# Designing a minibinder for ribose 5-phosphate isomerase B

The target is a bacterial ribose 5-phosphate isomerase B.

Target sequence: MKISISADTLLGVSSKIPEWVRERGHTVLVHGALALRDNADWVAASVQAALDVAEGRADQAIVCCTTGTGATIAANKIPGVRAALCNDAYTAAGARRWNNANAMGISLRMVSESQMKEMLDAWFQTENDGSQSASLARLDSLDDAMAVRP

Starting binder sequence: DEYDGLTVEELEAKLVEVVAEYREVRARGSDDPAKGQELIERIFDIAGRIKKLKEKLAAARRRQ

Folding the sequences together gives this model.
Amino acid sequence: MKISISADTLLGVSSKIPEWVRERGHTVLVHGALALRDNADWVAASVQAALDVAEGRADQAIVCCTTGTGATIAANKIPGVRAALCNDAYTAAGARRWNNANAMGISLRMVSESQMKEMLDAWFQTENDGSQSASLARLDSLDDAMAVRP
Amino acid sequence: DEYDGLTVEELEAKLVEVVAEYREVRARGSDDPAKGQELIERIFDIAGRIKKLKEKLAAARRRQ
Repeated sequence: MKISISADTLLGVSSKIPEWVRERGHTVLVHGALALRDNADWVAASVQAALDVAEGRADQAIVCCTTGTGATIAANKIPGVRAALCNDAYTAAGARRWNNANAMGISLRMVSESQMKEMLDAWFQTENDGSQSASLARLDSLDDAMAVRP
Repeated sequence: DEYDGLTVEELEAKLVEVVAEYREVRARGSDDPAKGQELIERIFDIAGRIKKLKEKLAAARRRQ
């Protein structure tokens, strides 16, 4: 697959995630600090990775910031992107299995190297099982339903 | 600068142009992260100017 990866800093696991994704058989696009090799705005970095998914340049995104919360929020502003903040292999698998997430949010403060590798394995080895299809359809229609304005 | 003095409509037209340029740069498949970053920052700059002008216009209407 093609994976778009963004981070606002080079600290923690961020600089190593592209290598670990490539080792798992994927090609990568990089944004923010990973591309500029310096700190970057978390909104601009995360939005670029999310746009790669929404516009078909990537199949999935990994969006990183210190807490992971900002990157996840920013990615979810892009229509067609479903970002989930994940903190371990179980939440990474659940985001795929039940939520059909196409973007993984990462806390650079909280996620260790071993956890990140376990999360990548769980994420790439788990497929959506269809069990939440009705709820996901409601989520997908939300933008249209709430865009009705006078 | 280039955006000073423009109307909301003129800024919105500029935004469409810059978004189209961003998409074109990204579609070429070239690894030019500096250009992509520059264009995304311009998008935010223009969008921010539009928001501020809309707020200023709304405030002026409330005084009338």

All structures and binding effects here are computed rather than measured, and they may be mistaken.

## The helix faces around the target's Gln48

The first variant changes the binder's Pro33 to Asp, Gln37 to Pro and Ile40 to Ala. The predicted effect on binding is strongly negative. All three sit in the binder's second helix. Originally, Pro33 rests on the target's Ala35, Gln37 lies against its Leu36 and hydrogen-bonds to its Gln48, and Ile40 also leans on Gln48. The variant cannot be placed reliably on the target. Proline within a helix lacks a backbone hydrogen-bond donor, and alanine covers less surface than isoleucine, so either could contribute.

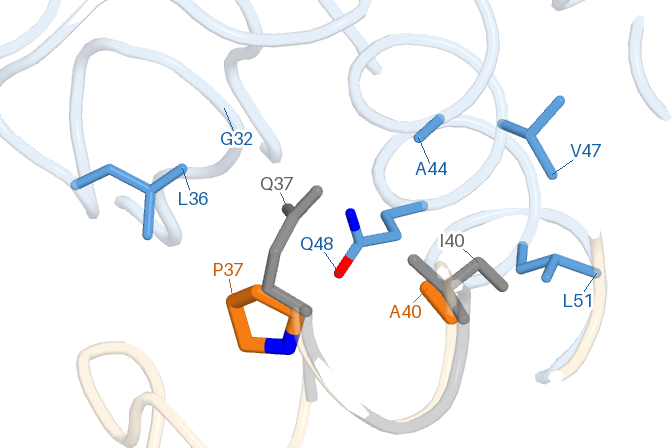
Gln37 to Pro and Ile40 to Ala near the target's Leu36, Ala44 and Gln48, with old side chains gray, new ones orange and target residues blue. Each close-up shows one of several predicted models, with close polar atoms joined by dashes; the text counts only contacts that most of the models share.

The next variant combines Arg23 to Glu, Gln37 to Pro and Ile40 to Ser. In this model, it appears far worse at binding than the starting design. Arg23, in the binder's first helix, normally forms a salt bridge with the target's Glu55, so glutamate would replace attraction with repulsion. The proline and the shortened side chain at 40 add further liabilities. No dependable complex emerges, and the starting design remains the running best.

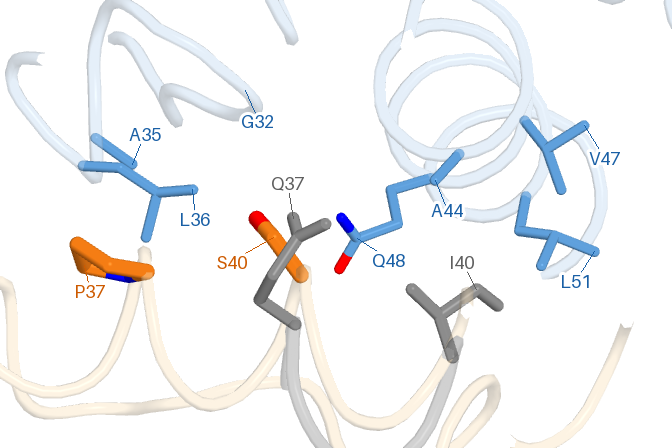
Ile40 to Ser and Gln37 to Pro, overlaid on the earlier design's pose, near the target's Leu36, Ala44 and Gln48.

With Arg26 to Glu and Gln37 to Asn, predicted affinity exceeds that of the running best. Arg26, in the first helix, hydrogen-bonds to the target's His31 and pairs with its Asp52, but also presses against its positive Arg57. Glu26 keeps the Arg57 contact, gives up both bonds and brings a negative charge near Asp52. The shorter Asn37 retains its predecessor's contacts and adds a backbone hydrogen bond with Gln48, while the binder's Tyr22 trades its bond to Gln48 for contact with the target's Leu51. Given the mixed exchange at 26, Asn37 may supply the gain, though it is not tested alone. Both substitutions carry forward.

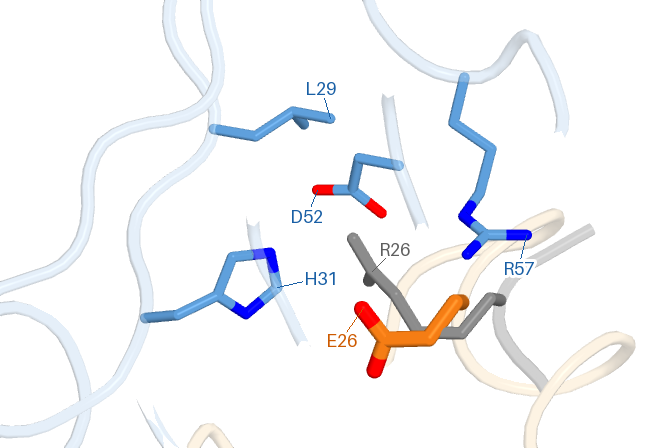
Arg26 to Glu beside the target's Leu29, His31, Asp52 and Arg57.

Next come Ala34 to Val, Gly36 to Ala and Glu41 to Phe, all in the second helix. Per the model, binding moves upward relative to the running best. Glu41 sits near the target's similarly charged Asp41, whereas Phe41 lays its ring against that residue and the target's Ala44. Replacing repulsion with packing plausibly helps, even though Asn37 loses a hydrogen bond to Gln48. The binder's positions 34 and 36 only graze the target before and after, although alanine generally steadies a helix better than glycine. All three carry forward into the running best.

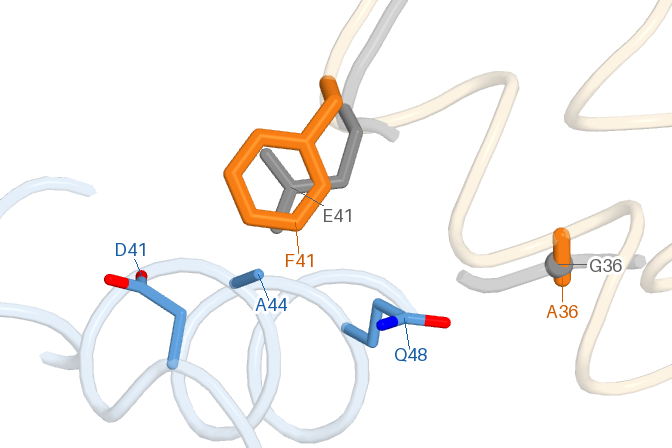
Glu41 to Phe and Gly36 to Ala near the target's Asp41, Ala44 and Gln48.

## The binder's first helix and loop, near the target's His31 and Arg57

After Glu26 to Tyr, Ala27 to Tyr and Val34 to Ala, the binder is predicted to bind much more loosely. Tyr26 lies against the target's His31 and Arg57, while Tyr27 finds no lasting partner where alanine brushed Arg57. Position 34 still just skims the target's Leu36. The binder's Tyr22 leaves Leu51, and Asn37 regains its bond to Gln48. These modest shifts do not explain so large a drop.

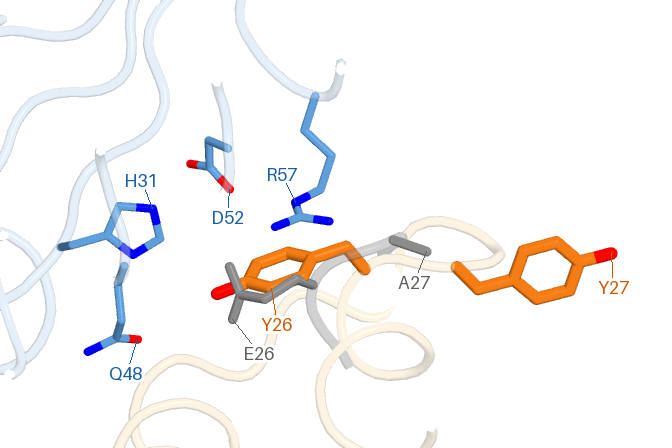
Glu26 to Tyr and Ala27 to Tyr near the target's His31, Asp52 and Arg57.

For Glu26 to Leu with Ser30 to Asn, the computed effect on binding is roughly neutral. Leu26 keeps the contact with the target's Arg57 and removes the negative charge near its Asp52. In the binder's loop, Ser30 hydrogen-bonds to the backbone of the target's Val30, whereas Asn30 makes only glancing contact. The binder's Tyr22 and Arg23 also lose packing against the target's Leu51 and Glu55, respectively. Gains and losses may cancel, and the running best stands.

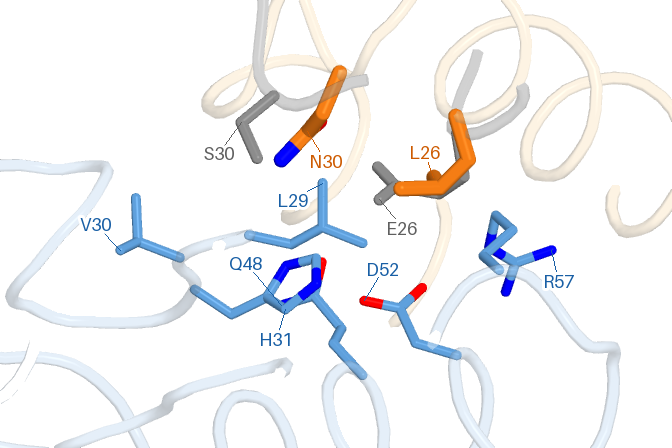
Glu26 to Leu and Ser30 to Asn near the target's Val30, His31, Asp52 and Arg57.

## Contacts across both binder helices

In this model, Tyr22 to Arg with Phe41 to Ser leaves the binder much worse at binding. In the running best, Tyr22 spreads over the target's Gln48 and Leu51, and Phe41 covers its Asp41 and Ala44. The variant has no trustworthy placement. Neither flexible, charged arginine nor small, polar serine offers an aromatic ring's broad face, so both helices probably lose support.

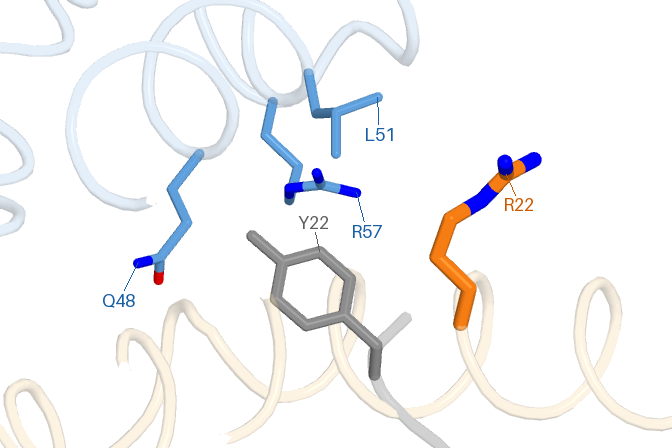
Tyr22 to Arg, overlaid on the earlier design's pose, near the target's Gln48, Leu51 and Arg57.

The expected affinity conferred by Arg23 to His, Pro33 to Leu and Phe44 to Trp trails far behind that of the running best. Histidine is short and mostly uncharged, a poor stand-in for the arginine that reaches the target's Glu55. Leucine replaces the compact proline on its Ala35, and tryptophan may be too large for the spot Phe44 occupies on its Val43 and Ala44. With no convincing complex to inspect, these possibilities cannot be separated.

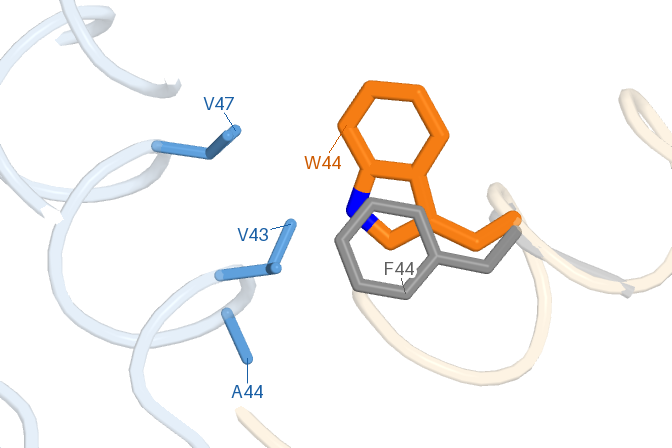
Phe44 to Trp, overlaid on the earlier design's pose, near the target's Val43, Ala44 and Val47.

Per the model, Val19 to Lys with Ser30 to Asn moves binding sharply downward. Neither valine nor lysine at 19, in the first helix, makes sustained contact with the target. Asn30 preserves serine's bond to the backbone of the target's Val30 and adds contact with its Leu29, while the binder's Phe44 picks up the target's Val47. Nothing in these contacts accounts for the decline, and Asn30 has already appeared in a neutral variant.

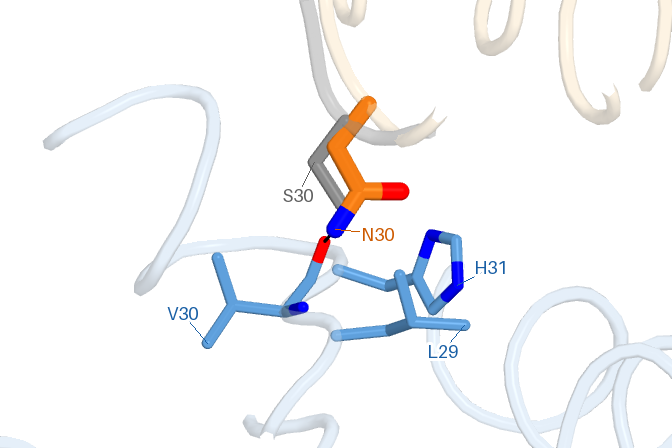
Ser30 to Asn beside the target's Leu29, Val30 and His31.

After Glu26 to Lys and Ala27 to Glu, the binder is predicted to bind about as before. Lys26 still lies against the target's Arg57 and relieves the repulsion with its Asp52, but forms no salt bridge there. Glu27 loses alanine's faint contact with Arg57, and the binder's Asn37 recovers its bond to Gln48. An opposite charge nearby does not guarantee a pairing. The running best is unchanged.

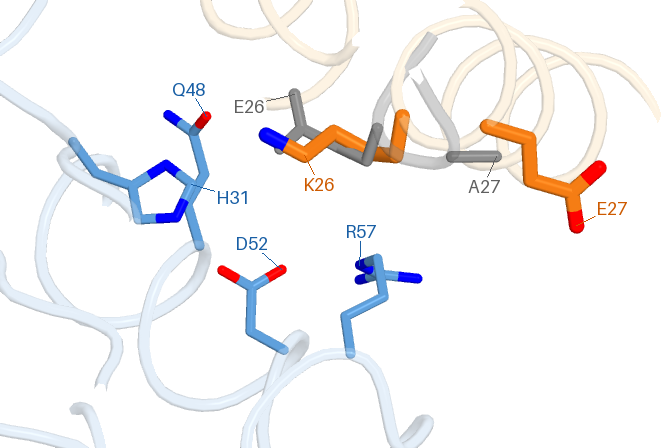
Glu26 to Lys and Ala27 to Glu near the target's His31, Asp52 and Arg57.

Arg23 to Ile with Phe41 to Lys has a strongly negative predicted effect. Isoleucine cannot reproduce the salt bridge with the target's Glu55. Lysine might in principle pair with the target's Asp41, but it lacks the flat ring that covers that residue and Ala44. The model settles on no reliable arrangement, so any benefit from the new charge seems insufficient.

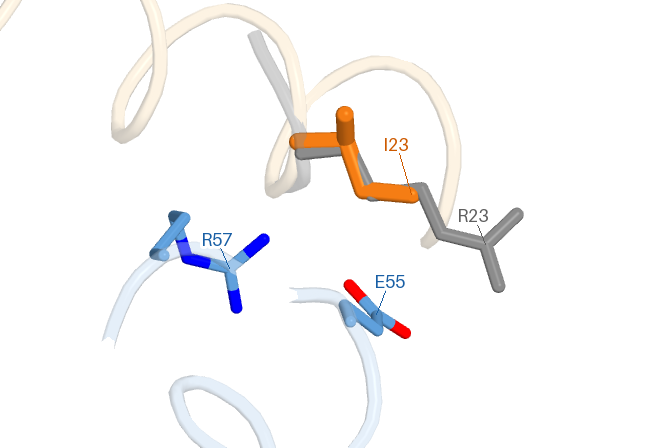
Arg23 to Ile, overlaid on the earlier design's pose, near the target's Glu55 and Arg57.

Tyr22 to Asn, Arg23 to Phe and Ser30 to Leu together appear, in this model, to leave the binder far worse at binding. They remove the ring on the target's Gln48 and Leu51, the charge facing its Glu55, and the hydroxyl by its Val30 backbone. The binder's position becomes uncertain, plausibly because each replacement lacks the chemistry its neighbors on the target suit.

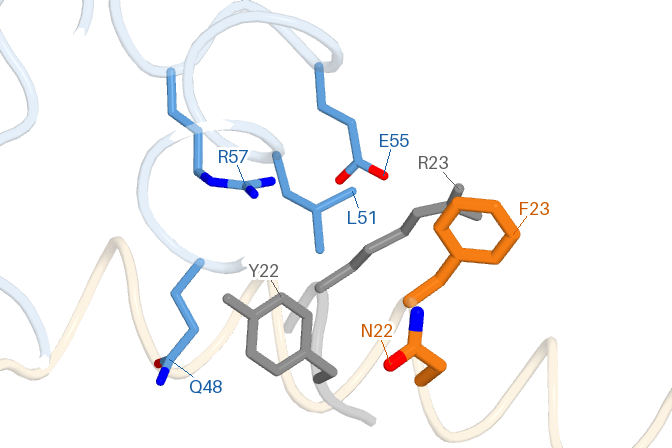
Tyr22 to Asn and Arg23 to Phe, overlaid on the earlier design's pose, near the target's Gln48, Leu51, Glu55 and Arg57.

With Tyr22 to Phe, Val34 to Leu and Ile40 to Asn, computed affinity falls well short of the running best. Phenylalanine keeps the ring at 22 but drops the hydroxyl, and position 34 has little contact with the target to lose. Asparagine puts a polar amide where Ile40 nestles against the target's Ala44 and Gln48. That looks the most disruptive change, but without a credible complex this remains an inference.

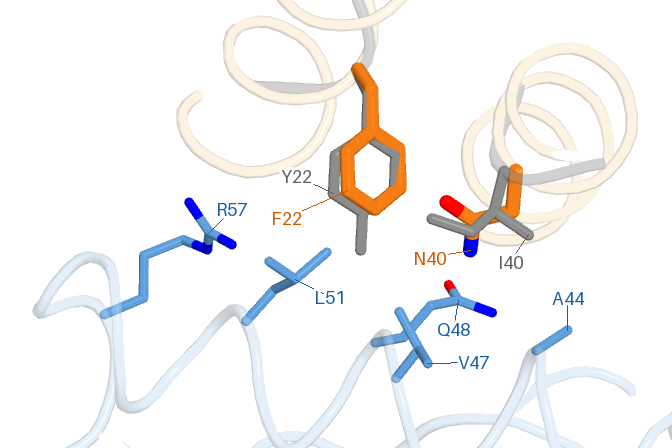
Ile40 to Asn and Tyr22 to Phe, overlaid on the earlier design's pose, near the target's Ala44, Val47, Gln48 and Leu51.

## The target helix from Val43 to Glu55

Per the model, Val19 to Lys with Glu26 to Arg moves binding upward. Lys19 again stays clear of the target. The restored Arg26 turns repulsion with the target's Asp52 into a salt bridge, despite lying against its Arg57. The binder's Tyr22 and Asn37 both regain hydrogen bonds to Gln48, and Tyr22 leaves Leu51. These polar contacts plausibly explain the gain, and suggest that Glu26 was not what helped earlier, although neither substitution is isolated. Both carry forward into the running best.

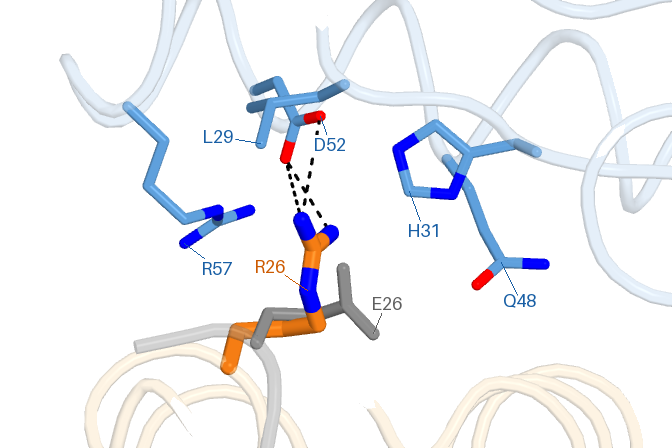
Glu26 to Arg near the target's His31, Gln48, Asp52 and Arg57.

After Ile40 to Leu and Phe44 to Pro, the binder is expected to bind far more loosely. Leucine remains hydrophobic but presents a different shape to the target's Ala44 and Gln48. Proline removes the ring from its Val43 and Ala44 and probably distorts the binder's second helix. No reliable complex is found, and the accompanying proline makes leucine hard to judge.

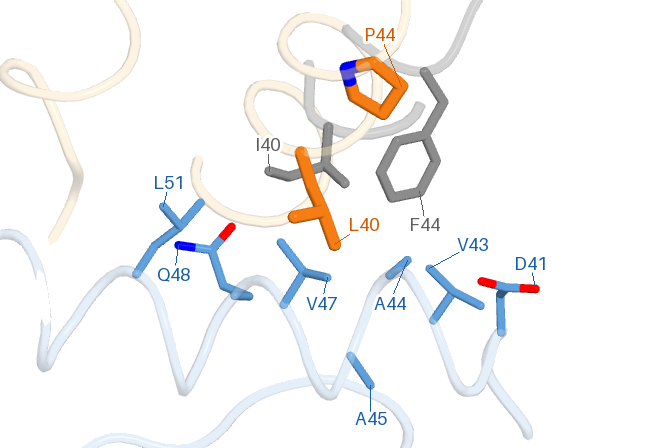
Ile40 to Leu and Phe44 to Pro near the target's Val43, Ala44, Val47 and Gln48.

The predicted effect of Arg23 to Gln with Ile40 to Ala is strongly negative. Glutamine can hydrogen-bond but has no charge to offer the target's Glu55, and alanine is probably too short to fill the space against its Ala44 and Gln48. The model cannot seat this variant with any certainty, even though both replacements suit a helix.

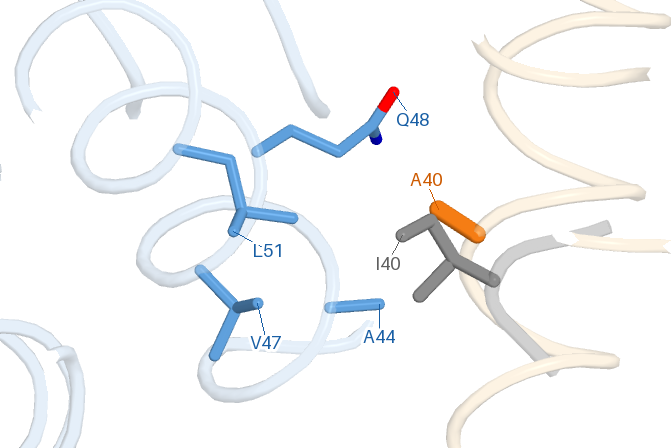
Ile40 to Ala near the target's Ala44, Val47, Gln48 and Leu51.

## What the target asks of a binder

The best design overall is the variant that restores Arg26. It differs from the start by Val19 to Lys, Ala34 to Val, Gly36 to Ala, Gln37 to Asn and Glu41 to Phe. Its interface is modelled with confidence, and its predicted binding is far better than the starting design's.

Final binder sequence: DEYDGLTVEELEAKLVEVKAEYREVRARGSDDPVKANELIFRIFDIAGRIKKLKEKLAAARRRQ

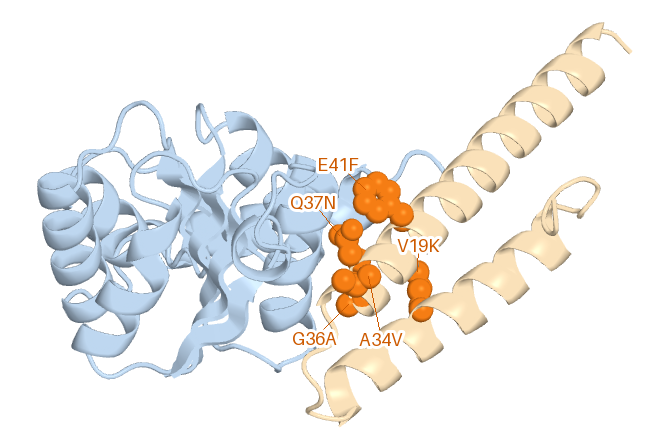
The whole final complex, with the target pale blue, the binder pale orange and side chains that differ from the start as orange spheres.

The predictions favor a first helix with arginines at 23 and 26, paired with the target's Glu55 and Asp52. Position 26 is the more tolerant, since glutamate, leucine and lysine also appear in competitive variants. The target's Gln48 is best served by hydrogen-bonding partners from both helices, Tyr22 and Asn37. On the second helix, the predictions favor hydrophobic Ile40, Phe41 and Phe44 around the target's Ala44, with compact Pro33 on its Ala35.

They argue against proline inside the second helix, small or polar side chains at 40, and an acid at 41 facing the target's Asp41. Every variant replacing the binder's Tyr22, Arg23, Pro33, Ile40, Phe41 or Phe44 is predicted to bind far worse. Those substitutions always come in combination, so the evidence supports preserving these residues as a set more firmly than it supports any one alone.